# An Antibody Fv Against an NYN Domain-Containing Protein, Substitution by Substitution

The target is an NYN domain-containing protein from Actinomycetes, and the chain used here may be only one domain of it. The binder is an antibody Fv: a heavy-chain variable domain (HC) paired with a light-chain variable domain (LC). Every structure and every outcome below is computed, drawn from a model's view of the interface, and none is measured.

Target sequence: MTTYLLIDGENIDATLGMSVLGRRPNPDERPRWDRVLGFPEEAWGVSARGLFFLNASSGQMPMSFVQALLAMNFHPIPLASDGDEKVVDVGIQRTLEAIGEQQDGDVLLASHDGDFVPQVEALLQQGRRVGVLCFREFLSAQLAELDGIEIYDLESDVQAFNTALPRVKIIPLYQFDPTKYL

Starting binder, HC then LC: VH: EVQLVESGGGLVQPGGSLRLSCVASGLRIRFSPMSWVRQAPGKGLEWVSAIFNGGTKIYYSDSVKGRFTISRDSSMNTLYLQMDSLRVEDTAVYFCARNVPLRSRGSSRYGYHLVYWGQGTLVTVSS VL: QSVVTQPPSVSAAPGQKVTISCSGGSFDIGKYSLSWYQQLPGTAPKLLIYDSKNRPSGIPDRFSGSKSGTSATLDITGLQTGDEADYYCGTSERGRVTIVFGGGTKLTVL

Modelled complex:
Amino acid sequence: MTTYLLIDGENIDATLGMSVLGRRPNPDERPRWDRVLGFPEEAWGVSARGLFFLNASSGQMPMSFVQALLAMNFHPIPLASDGDEKVVDVGIQRTLEAIGEQQDGDVLLASHDGDFVPQVEALLQQGRRVGVLCFREFLSAQLAELDGIEIYDLESDVQAFNTALPRVKIIPLYQFDPTKYL
Amino acid sequence: EVQLVESGGGLVQPGGSLRLSCVASGLRIRFSPMSWVRQAPGKGLEWVSAIFNGGTKIYYSDSVKGRFTISRDSSMNTLYLQMDSLRVEDTAVYFCARNVPLRSRGSSRYGYHLVYWGQGTLVTVSS
Amino acid sequence: QSVVTQPPSVSAAPGQKVTISCSGGSFDIGKYSLSWYQQLPGTAPKLLIYDSKNRPSGIPDRFSGSKSGTSATLDITGLQTGDEADYYCGTSERGRVTIVFGGGTKLTVL
Repeated sequence: MTTYLLIDGENIDATLGMSVLGRRPNPDERPRWDRVLGFPEEAWGVSARGLFFLNASSGQMPMSFVQALLAMNFHPIPLASDGDEKVVDVGIQRTLEAIGEQQDGDVLLASHDGDFVPQVEALLQQGRRVGVLCFREFLSAQLAELDGIEIYDLESDVQAFNTALPRVKIIPLYQFDPTKYL
Repeated sequence: EVQLVESGGGLVQPGGSLRLSCVASGLRIRFSPMSWVRQAPGKGLEWVSAIFNGGTKIYYSDSVKGRFTISRDSSMNTLYLQMDSLRVEDTAVYFCARNVPLRSRGSSRYGYHLVYWGQGTLVTVSS
Repeated sequence: QSVVTQPPSVSAAPGQKVTISCSGGSFDIGKYSLSWYQQLPGTAPKLLIYDSKNRPSGIPDRFSGSKSGTSATLDITGLQTGDEADYYCGTSERGRVTIVFGGGTKLTVL
């Protein structure tokens, strides 16, 4: 029985920069990817096979980052295409489909993107355990509403950051405690 | 070893309120699905409410929806059930329980099962 | 939610076999999981069988579960006086934490 951690690196970095910070992240503001790889043990009690998807369509790879991923025991998956396709999205979709053809396999997916709904829903309907690592307020509503999906916040749940992020999080009314603001 | 200890039960009038607590040890409730299950005197088990992982998915039976609120405090490792607008038919022993994902050997398919249970706390609603 | 039905009571002598049924819901193995719980007098329920047939550690093999069509059964062989309890089936759609319990079956050991 294998648990897979799939990292949509561009999606996480773009959401951090565009939606959370409003600017390009500094290196010290980026996730501690070793903590992300360790999270399945903390939350699910299992070691995960970490697959880190990278867009290499420009023909260049960030070799210092790739070496860091290898040192953490991630499998870097650099993908390239000659066309306009979202190579990382397609690679993750194909990987989810391949996991669904295996006898077993649970998934943790680090992404916000609703393009994965068909593959994630199929895995959930097969009885696979599927969780998403994300900034909760930016997760696709279609993913968030899937029955049985687990949602983990990269900052508060995974504790993937050394720097406090400037986030204003939605408070569900049933969790609201006004005395914390007085 | 996992232990769940409920407290906060007692006698309350119809329309009143009560808050139940369930203190966990030997597990961290922060990431664990948890349920409340009740049993009226001489009756069977009835699932009441569950809180799923980080608190973003919360479920209630139709019999309590709008009146009961499940919550937790991860720092205190404690699950709560706030019960408002209590009715006589809410009289029961209330158990907290941990939902654990389990599957048959060699199967991709899991389901949640109530593996750990507390001893229960009695709530009596009468005038 | 689907109504799940159990006989209200069963009885048998020590050493005999008893079968407790759970019926009336959808038990499509791809969509649902089924568990059995034992509740000894004055105690909390205890998980006896999960996913129709599996025993957690510490449950003796004289407890067995099976599923056929829209019905499931719990078999208890080598019946002991300590088995006198209420038994509940519980069903849940896979990936969900909500549970529909049967009405319970009181087992008396005569």

Residues are numbered sequentially along each chain as printed, not by an antibody numbering scheme.

The site on the target mixes helices, strands and loops, and it is rich in charge. The acidic residues E42, D106, D147, E150 and D157 sit among the basic R128, R129 and R136, with greasier surface at F39, A43 and Y152. In the starting model, HC does most of the work. Its CDR-H1 places R28, R30 and F31 near the target's E42 and D157, its CDR-H2 runs along the strand at E150 and I151, and its CDR-H3 reaches D106 and the loop from G127 to R129. LC contributes R96, which pairs with the target's D147. Each candidate below is compared with the baseline, meaning the best design so far.

Candidate 1. The substitution is HC Y110F, in CDR-H3. Y110 forms a backbone-to-backbone hydrogen bond with the target's G127 and lies against G127, R128 and R129. It is through Y110F that the binder is modified, and its predicted affinity for the target rises. F110 keeps every one of those contacts. The hydroxyl made no hydrogen bond to the target in the model, so a likely reason is that burying a polar group without a partner was a small burden. Y110F is carried forward as the new baseline.

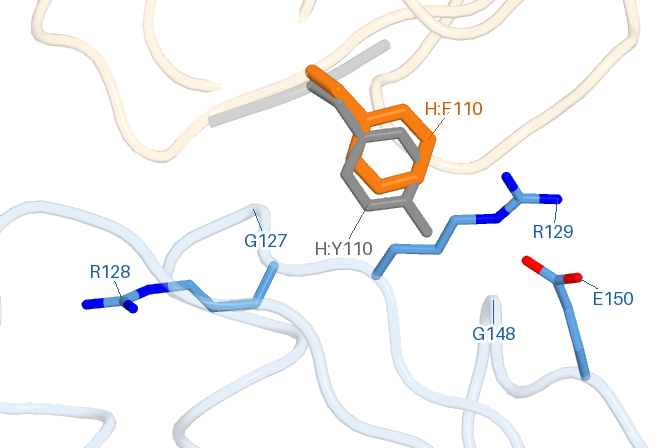
Close-up of HC Y110F, with the old side chain in gray, the new one in orange and the target's G127, R128, R129, G148 and E150 in blue. Only one of the repeated predictions is pictured each time, with dashes for its possible hydrogen bonds; the text counts only contacts that most of the models share.

Candidate 2. Three HC substitutions come together: T56V/R103L/F110I. T56 hydrogen-bonds to and rests on the target's R136, R103 forms a salt bridge with D106 and touches M1, and F110 covers G127, R128 and R129. T56V/R103L/F110I, within the binding region of the binder, is predicted to disfavor binding to the target strongly. The model settles on no reliable placement, so no new contacts can be read. Leucine cannot replace arginine's charge opposite D106, which probably contributes, but the three changes cannot be separated. The baseline stays.

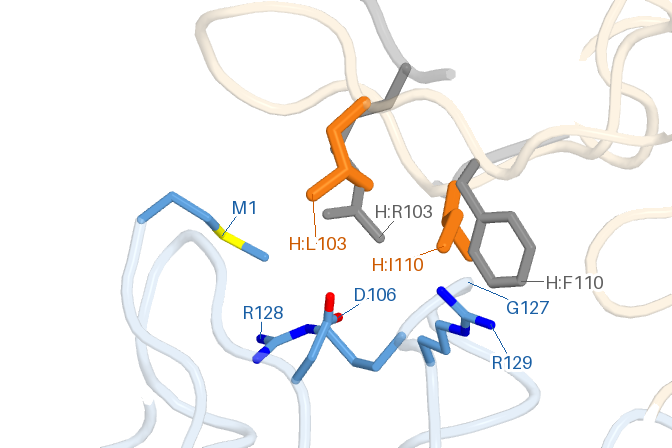
Close-up of HC R103L and F110I, with the target's M1, D106, G127, R128 and R129.

Candidate 3. The substitution is HC N53P, in CDR-H2. N53 packs against the target's E150 and I151, and its side chain hydrogen-bonds to the backbone of I151. Once N53P is made, the binder is expected to grip the target about as tightly as the baseline does. P53 loses that hydrogen bond and leans on Y152 instead. Nearby, HC K57 gains side-chain hydrogen bonds to the backbones of A144 and L146, which may offset the loss. The baseline is unchanged.

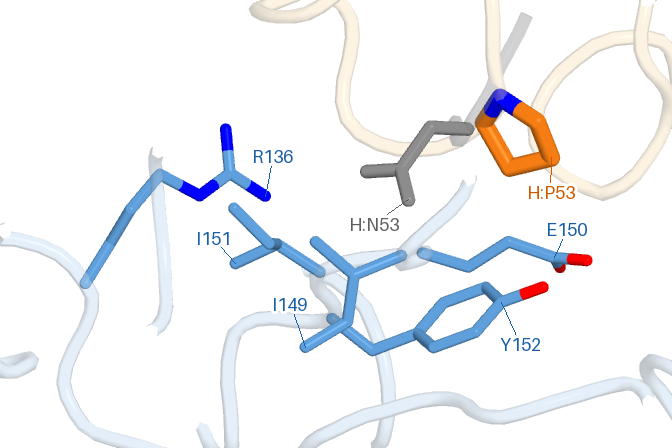
Close-up of HC N53P, with the target's R136, I149, E150, I151 and Y152.

Candidate 4. The substitution is HC F31T, in CDR-H1. F31 is a broad contact, lying against the target's F39, E42, A43, Y152 and D157. Here F31T is predicted to lower binding sharply. T31 reaches only Y152. Threonine is smaller and has no aromatic ring, so it probably leaves much of this patch uncovered. HC R28 regains a salt bridge with E42 and K57 picks up two backbone hydrogen bonds, yet these do not make up the difference. The baseline stays.

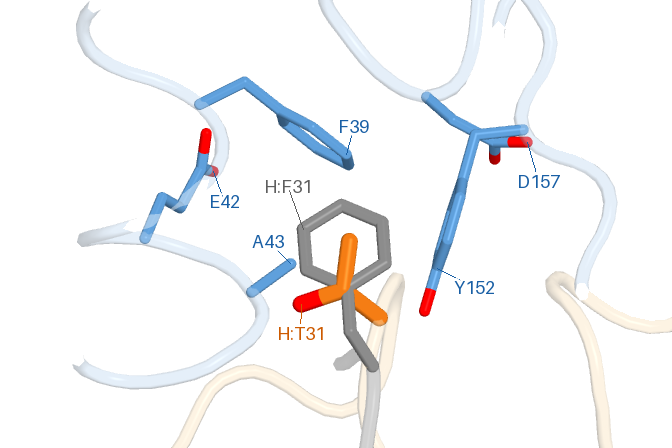
Close-up of HC F31T, with the target's F39, E42, A43, Y152 and D157.

Candidate 5. The substitution is HC R103Y, in CDR-H3. R103 pairs its positive charge with the target's D106 and also packs against M1. The R103Y mutation is predicted to compromise affinity for the target. Y103 still touches M1 and D106, and it forms a hydrogen bond with D106. The likely shortfall is charge: a neutral tyrosine can hydrogen-bond to an aspartate but cannot form a salt bridge with it. The baseline is kept.

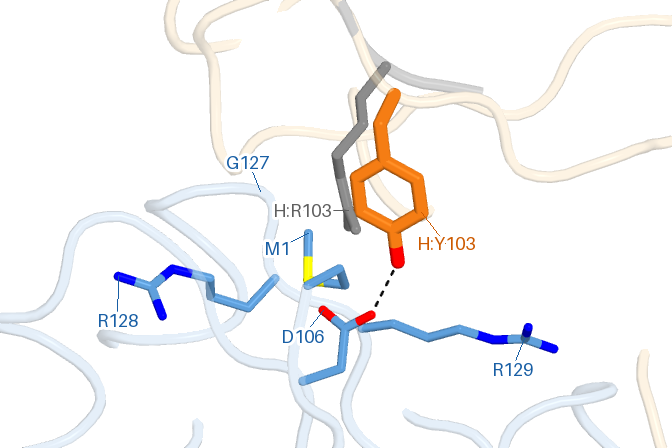
Close-up of HC R103Y, with the target's M1, D106, G127, R128 and R129.

Candidate 6. The substitution is HC F52A, in CDR-H2. F52 packs against the target's E150 and nothing else. The F52A change is computed to be neutral for binding. A52 has no steady contact with the target, and the neighboring N53 moves from I151 to Y152, losing its hydrogen bond. The phenylalanine's lone contact is with a charged residue, a poor match for a greasy ring, which may be why removing it costs so little. The baseline does not change.

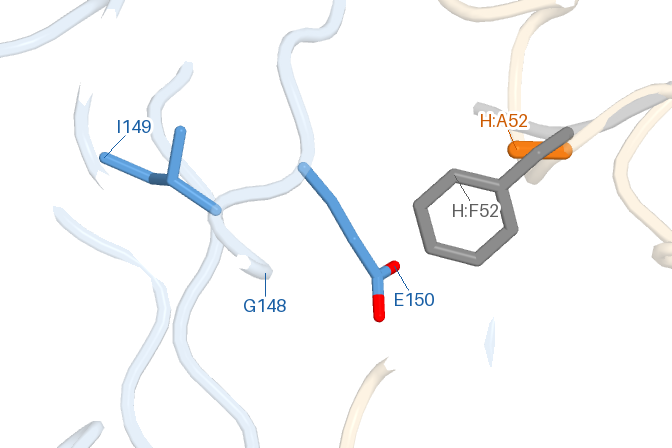
Close-up of HC F52A, with the target's G148, I149 and E150.

Candidate 7. Three HC substitutions are combined: F52L/T56P/F110N. F52 rests on the target's E150, T56 hydrogen-bonds to R136, and F110 spans G127 to R129. It is through F52L/T56P/F110N that the binder is modified, and its predicted affinity for the target falls steeply. The model gives no dependable placement, so the new contacts are unknown. Asparagine at 110 swaps an aromatic ring for a small polar group, a plausible contributor, though nothing here isolates it. The baseline stays.

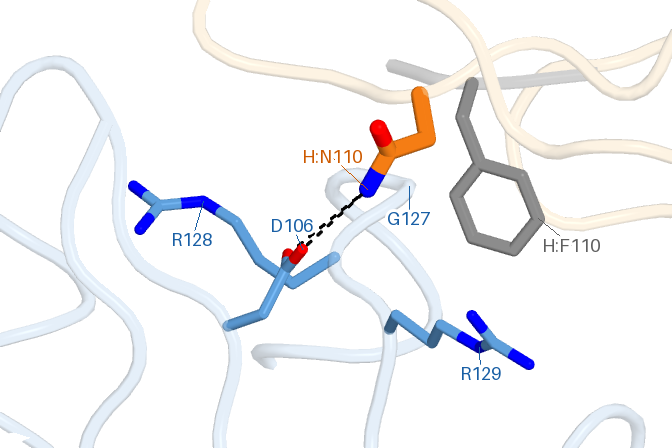
Close-up of HC F110N, with the target's D106, G127, R128 and R129.

Candidate 8. The substitution is HC N53L, a second look at this CDR-H2 position. N53 contacts the target's E150 and I151 and hydrogen-bonds to the backbone of I151. N53L, within the binding region of the binder, is predicted to disfavor binding to the target. L53 packs against Y152 and cannot make the hydrogen bond. P53 also lost that bond at no clear predicted cost, so its absence alone is not the explanation. One difference is that the extra K57 hydrogen bonds seen with proline do not appear with leucine. The baseline is retained.

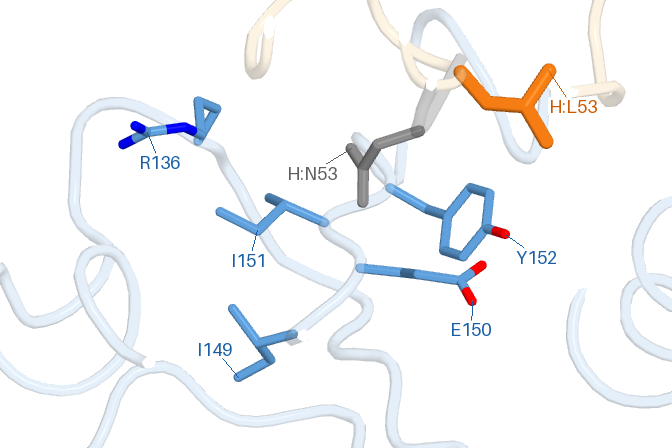
Close-up of HC N53L, with the target's R136, I149, E150, I151 and Y152.

Candidate 9. Three HC substitutions arrive at once: F31K/F52Y/N53Y. F31 covers the target's F39, E42, A43, Y152 and D157, F52 touches E150, and N53 holds the backbone of I151. Once F31K/F52Y/N53Y is made, the binder is expected to grip the target far more loosely than the baseline does. No trustworthy placement emerges, so the contacts cannot be compared. Replacing the aromatic F31 with a flexible, charged lysine is a likely part of the problem, but its share is not isolated. The baseline stays.

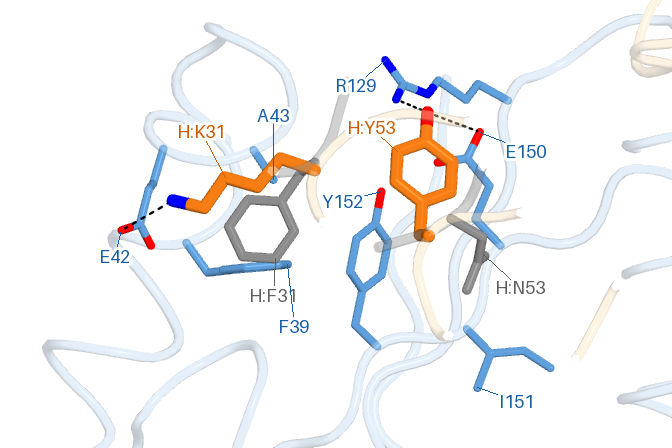
Close-up of HC F31K and N53Y, with the target's F39, E42, A43, R129, E150, I151 and Y152.

Candidate 10. The substitutions are HC G106S and LC R94G/R96G. The backbone of HC G106 hydrogen-bonds to the target's Q103. LC R94 has no steady contact, while LC R96 forms a salt bridge with D147. Here G106S with R94G/R96G is predicted to keep binding steady. S106 and G96 make no steady contact, and G94 only grazes D147. Elsewhere, HC R103 gains a hydrogen bond to the backbone of G127 and HC Y112 gains one to R129, which may balance the lost charge pair. The baseline is unchanged.

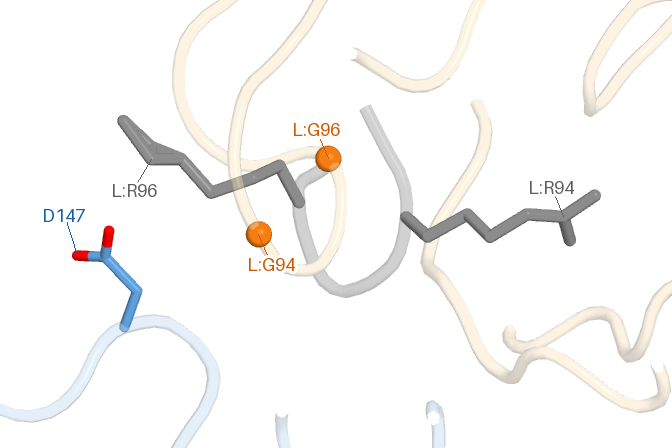
Close-up of LC R94G and R96G, with the target's D147.

Candidate 11. The substitutions are HC N53P/G106D and LC G95T. N53 hydrogen-bonds to the backbone of the target's I151, the backbone of G106 hydrogen-bonds to Q103, and LC G95 lightly touches G148. The N53P/G106D and G95T mutation set is predicted to boost affinity for the target. P53 lightly touches I151 and Y152, D106 has no steady contact, and T95 packs against D147. HC K57 now hydrogen-bonds to the backbones of A144 and L146. N53P alone was roughly neutral, so the gain probably needs another member of the set or the combination. All three changes are carried forward as the new baseline.

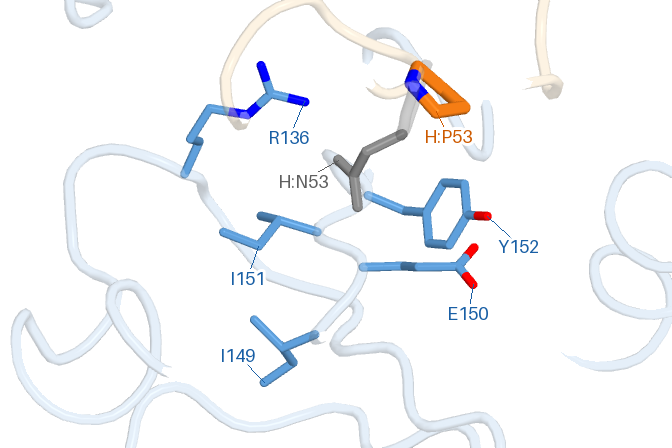
Close-up of HC N53P, with the target's R136, I149, E150, I151 and Y152.

Candidate 12. The substitutions are HC I58L and LC Y32R/R94Y. I58 packs against the target's Y174, LC Y32 lightly touches L124 and Q125, and LC R94 now forms a salt bridge with D147. The I58L and Y32R/R94Y change is predicted to hurt binding. L58 stays on Y174, but neither R32 nor Y94 has a steady contact. Tyrosine cannot supply the charge that R94 offered D147, which is a reasonable suspect, though the three changes are not separated. The baseline stays.

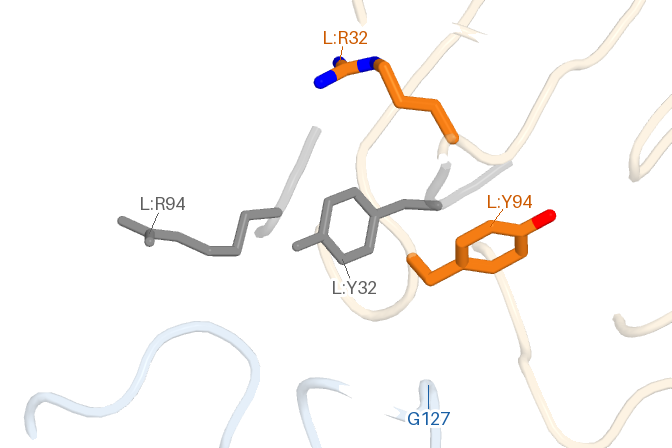
Close-up of LC Y32R and R94Y, with the old binder laid onto the new pose and the target's G127.

Candidate 13. The substitution is LC R96G, in CDR-L3. In this baseline, the R96 side chain hydrogen-bonds to the backbones of the target's L124 and R128. It is through R96G that the binder is modified, and its predicted affinity for the target falls. G96 only skims D147 and G148, and LC R94 and T95 lose their contacts with D147. Glycine has no side chain to replace those hydrogen bonds, the likely cause. The same change was tolerated within candidate 10, but in a different baseline and with other edits. The baseline is kept.

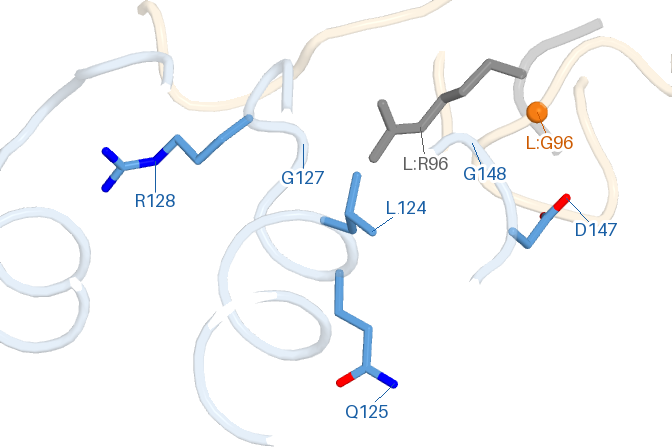
Close-up of LC R96G, with the target's L124, Q125, G127, R128, D147 and G148.

Candidate 14. The substitution is HC F110H. F110 keeps its backbone-to-backbone hydrogen bond with the target's G127 and packs against R129. F110H, within the binding region of the binder, is predicted to disfavor binding to the target strongly. H110 retains the G127 bond and adds a hydrogen bond to D106, but HC R103 loses its salt bridge with that same D106. The polar histidine probably disrupts a stronger charge pairing. The baseline stays.

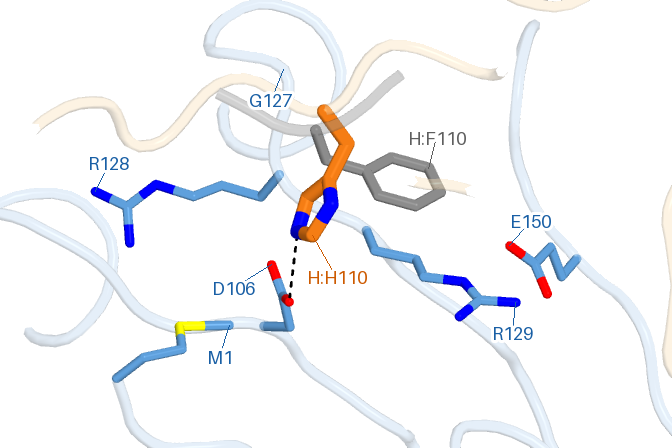
Close-up of HC F110H, with the target's M1, D106, G127, R128, R129 and E150.

Candidate 15. The substitution is HC K57W, in CDR-H2. The K57 side chain hydrogen-bonds to the backbones of the target's A144 and L146 and packs against I151. Once K57W is made, the binder is expected to grip the target far more loosely than the baseline does. The model finds no reliable placement. Tryptophan is bulky and lacks lysine's charged amine, so it is probably a poor substitute here. The baseline is unchanged.

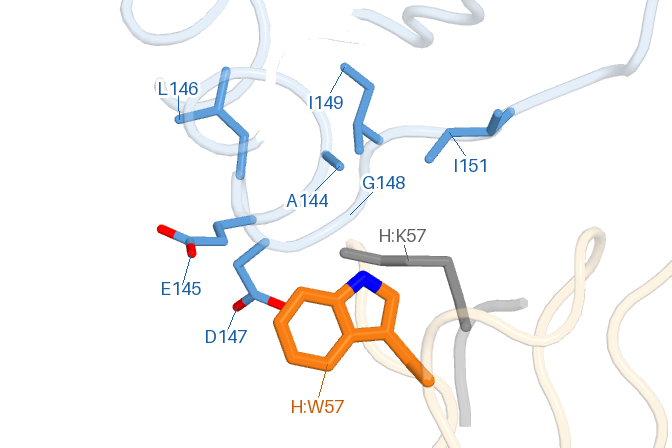
Close-up of HC K57W, with the target's A144, E145, L146, D147, G148, I149 and I151.

Candidate 16. Three HC substitutions are joined: T56L/R103G/Y112K. T56 rests on the target's R136, R103 forms its salt bridge with D106, and Y112 hydrogen-bonds to R129 and E150. Here T56L/R103G/Y112K is predicted to lower binding sharply. The whole pose shifts. L56 packs against R136 and P172, G103 barely reaches D106, and K112 has no steady contact. Losing the charge opposite D106 probably matters, but the set does not show how much. The baseline stays.

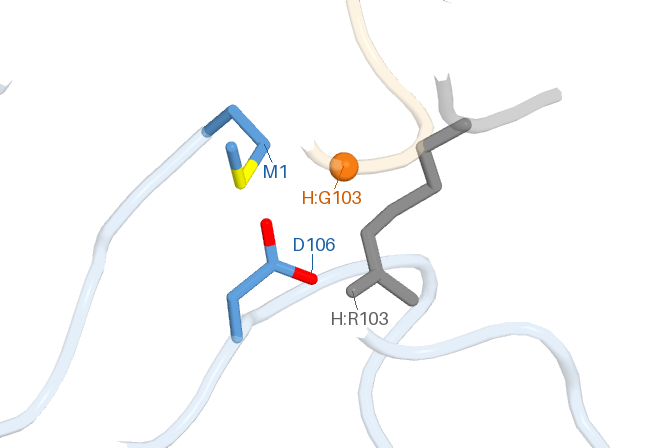
Close-up of HC R103G, with the old binder laid onto the new pose and the target's M1 and D106.

Candidate 17. The substitution is HC V100D, near the start of CDR-H3. V100 has no steady contact with the target. The V100D mutation is predicted to boost affinity for the target. D100 makes no steady contact either, so the interface does not explain the gain. V100D is carried forward.

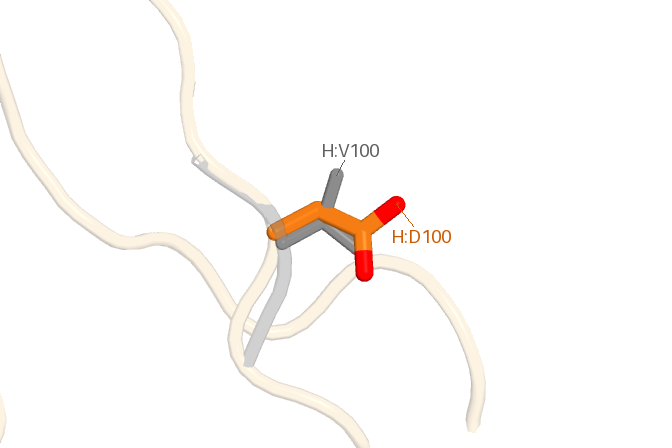
Close-up of HC V100D, where no target residue is close enough to be drawn.

The overall best is therefore the design from candidate 17, carrying HC N53P/V100D/G106D/Y110F and LC G95T. It is predicted to bind far better than the starting binder.

Final binder, HC then LC: VH: EVQLVESGGGLVQPGGSLRLSCVASGLRIRFSPMSWVRQAPGKGLEWVSAIFPGGTKIYYSDSVKGRFTISRDSSMNTLYLQMDSLRVEDTAVYFCARNDPLRSRDSSRFGYHLVYWGQGTLVTVSS VL: QSVVTQPPSVSAAPGQKVTISCSGGSFDIGKYSLSWYQQLPGTAPKLLIYDSKNRPSGIPDRFSGSKSGTSATLDITGLQTGDEADYYCGTSERTRVTIVFGGGTKLTVL

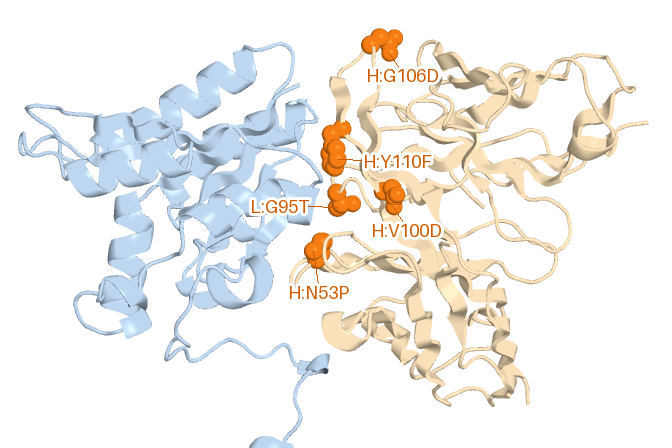
The whole final complex, with the target in pale blue, the binder in pale orange and the side chains that differ from the start as orange spheres.

What does this target want from a binder? The predictions favor an aromatic residue at HC 31, over the target's F39, A43 and Y152: threonine alone is sharply worse, and lysine appears only in a failed set. At HC 110, by the G127 to R129 loop, they favor phenylalanine over tyrosine and strongly over histidine. Isoleucine and asparagine fail there too, but only in company.

Charge matters at HC 103, where arginine faces D106. Tyrosine is worse on its own, and leucine and glycine appear only in losing sets. HC K57 suits the exposed backbone at A144 and L146, and tryptophan is best avoided. On LC, arginine at 96 is favored in the later baseline, while the case for arginine at 94, facing D147, rests on combined edits.

Other positions are looser. HC 53 accepts asparagine or proline but not leucine, and HC 52 tolerates alanine. The backbone hydrogen bond from HC 106 seems dispensable, since sets that lose it hold steady or improve. The separate values of G106D and LC G95T remain unknown, as do the effects of changing HC T56 or Y112 alone. V100D is a reminder that a predicted gain can come from a residue that never touches the target.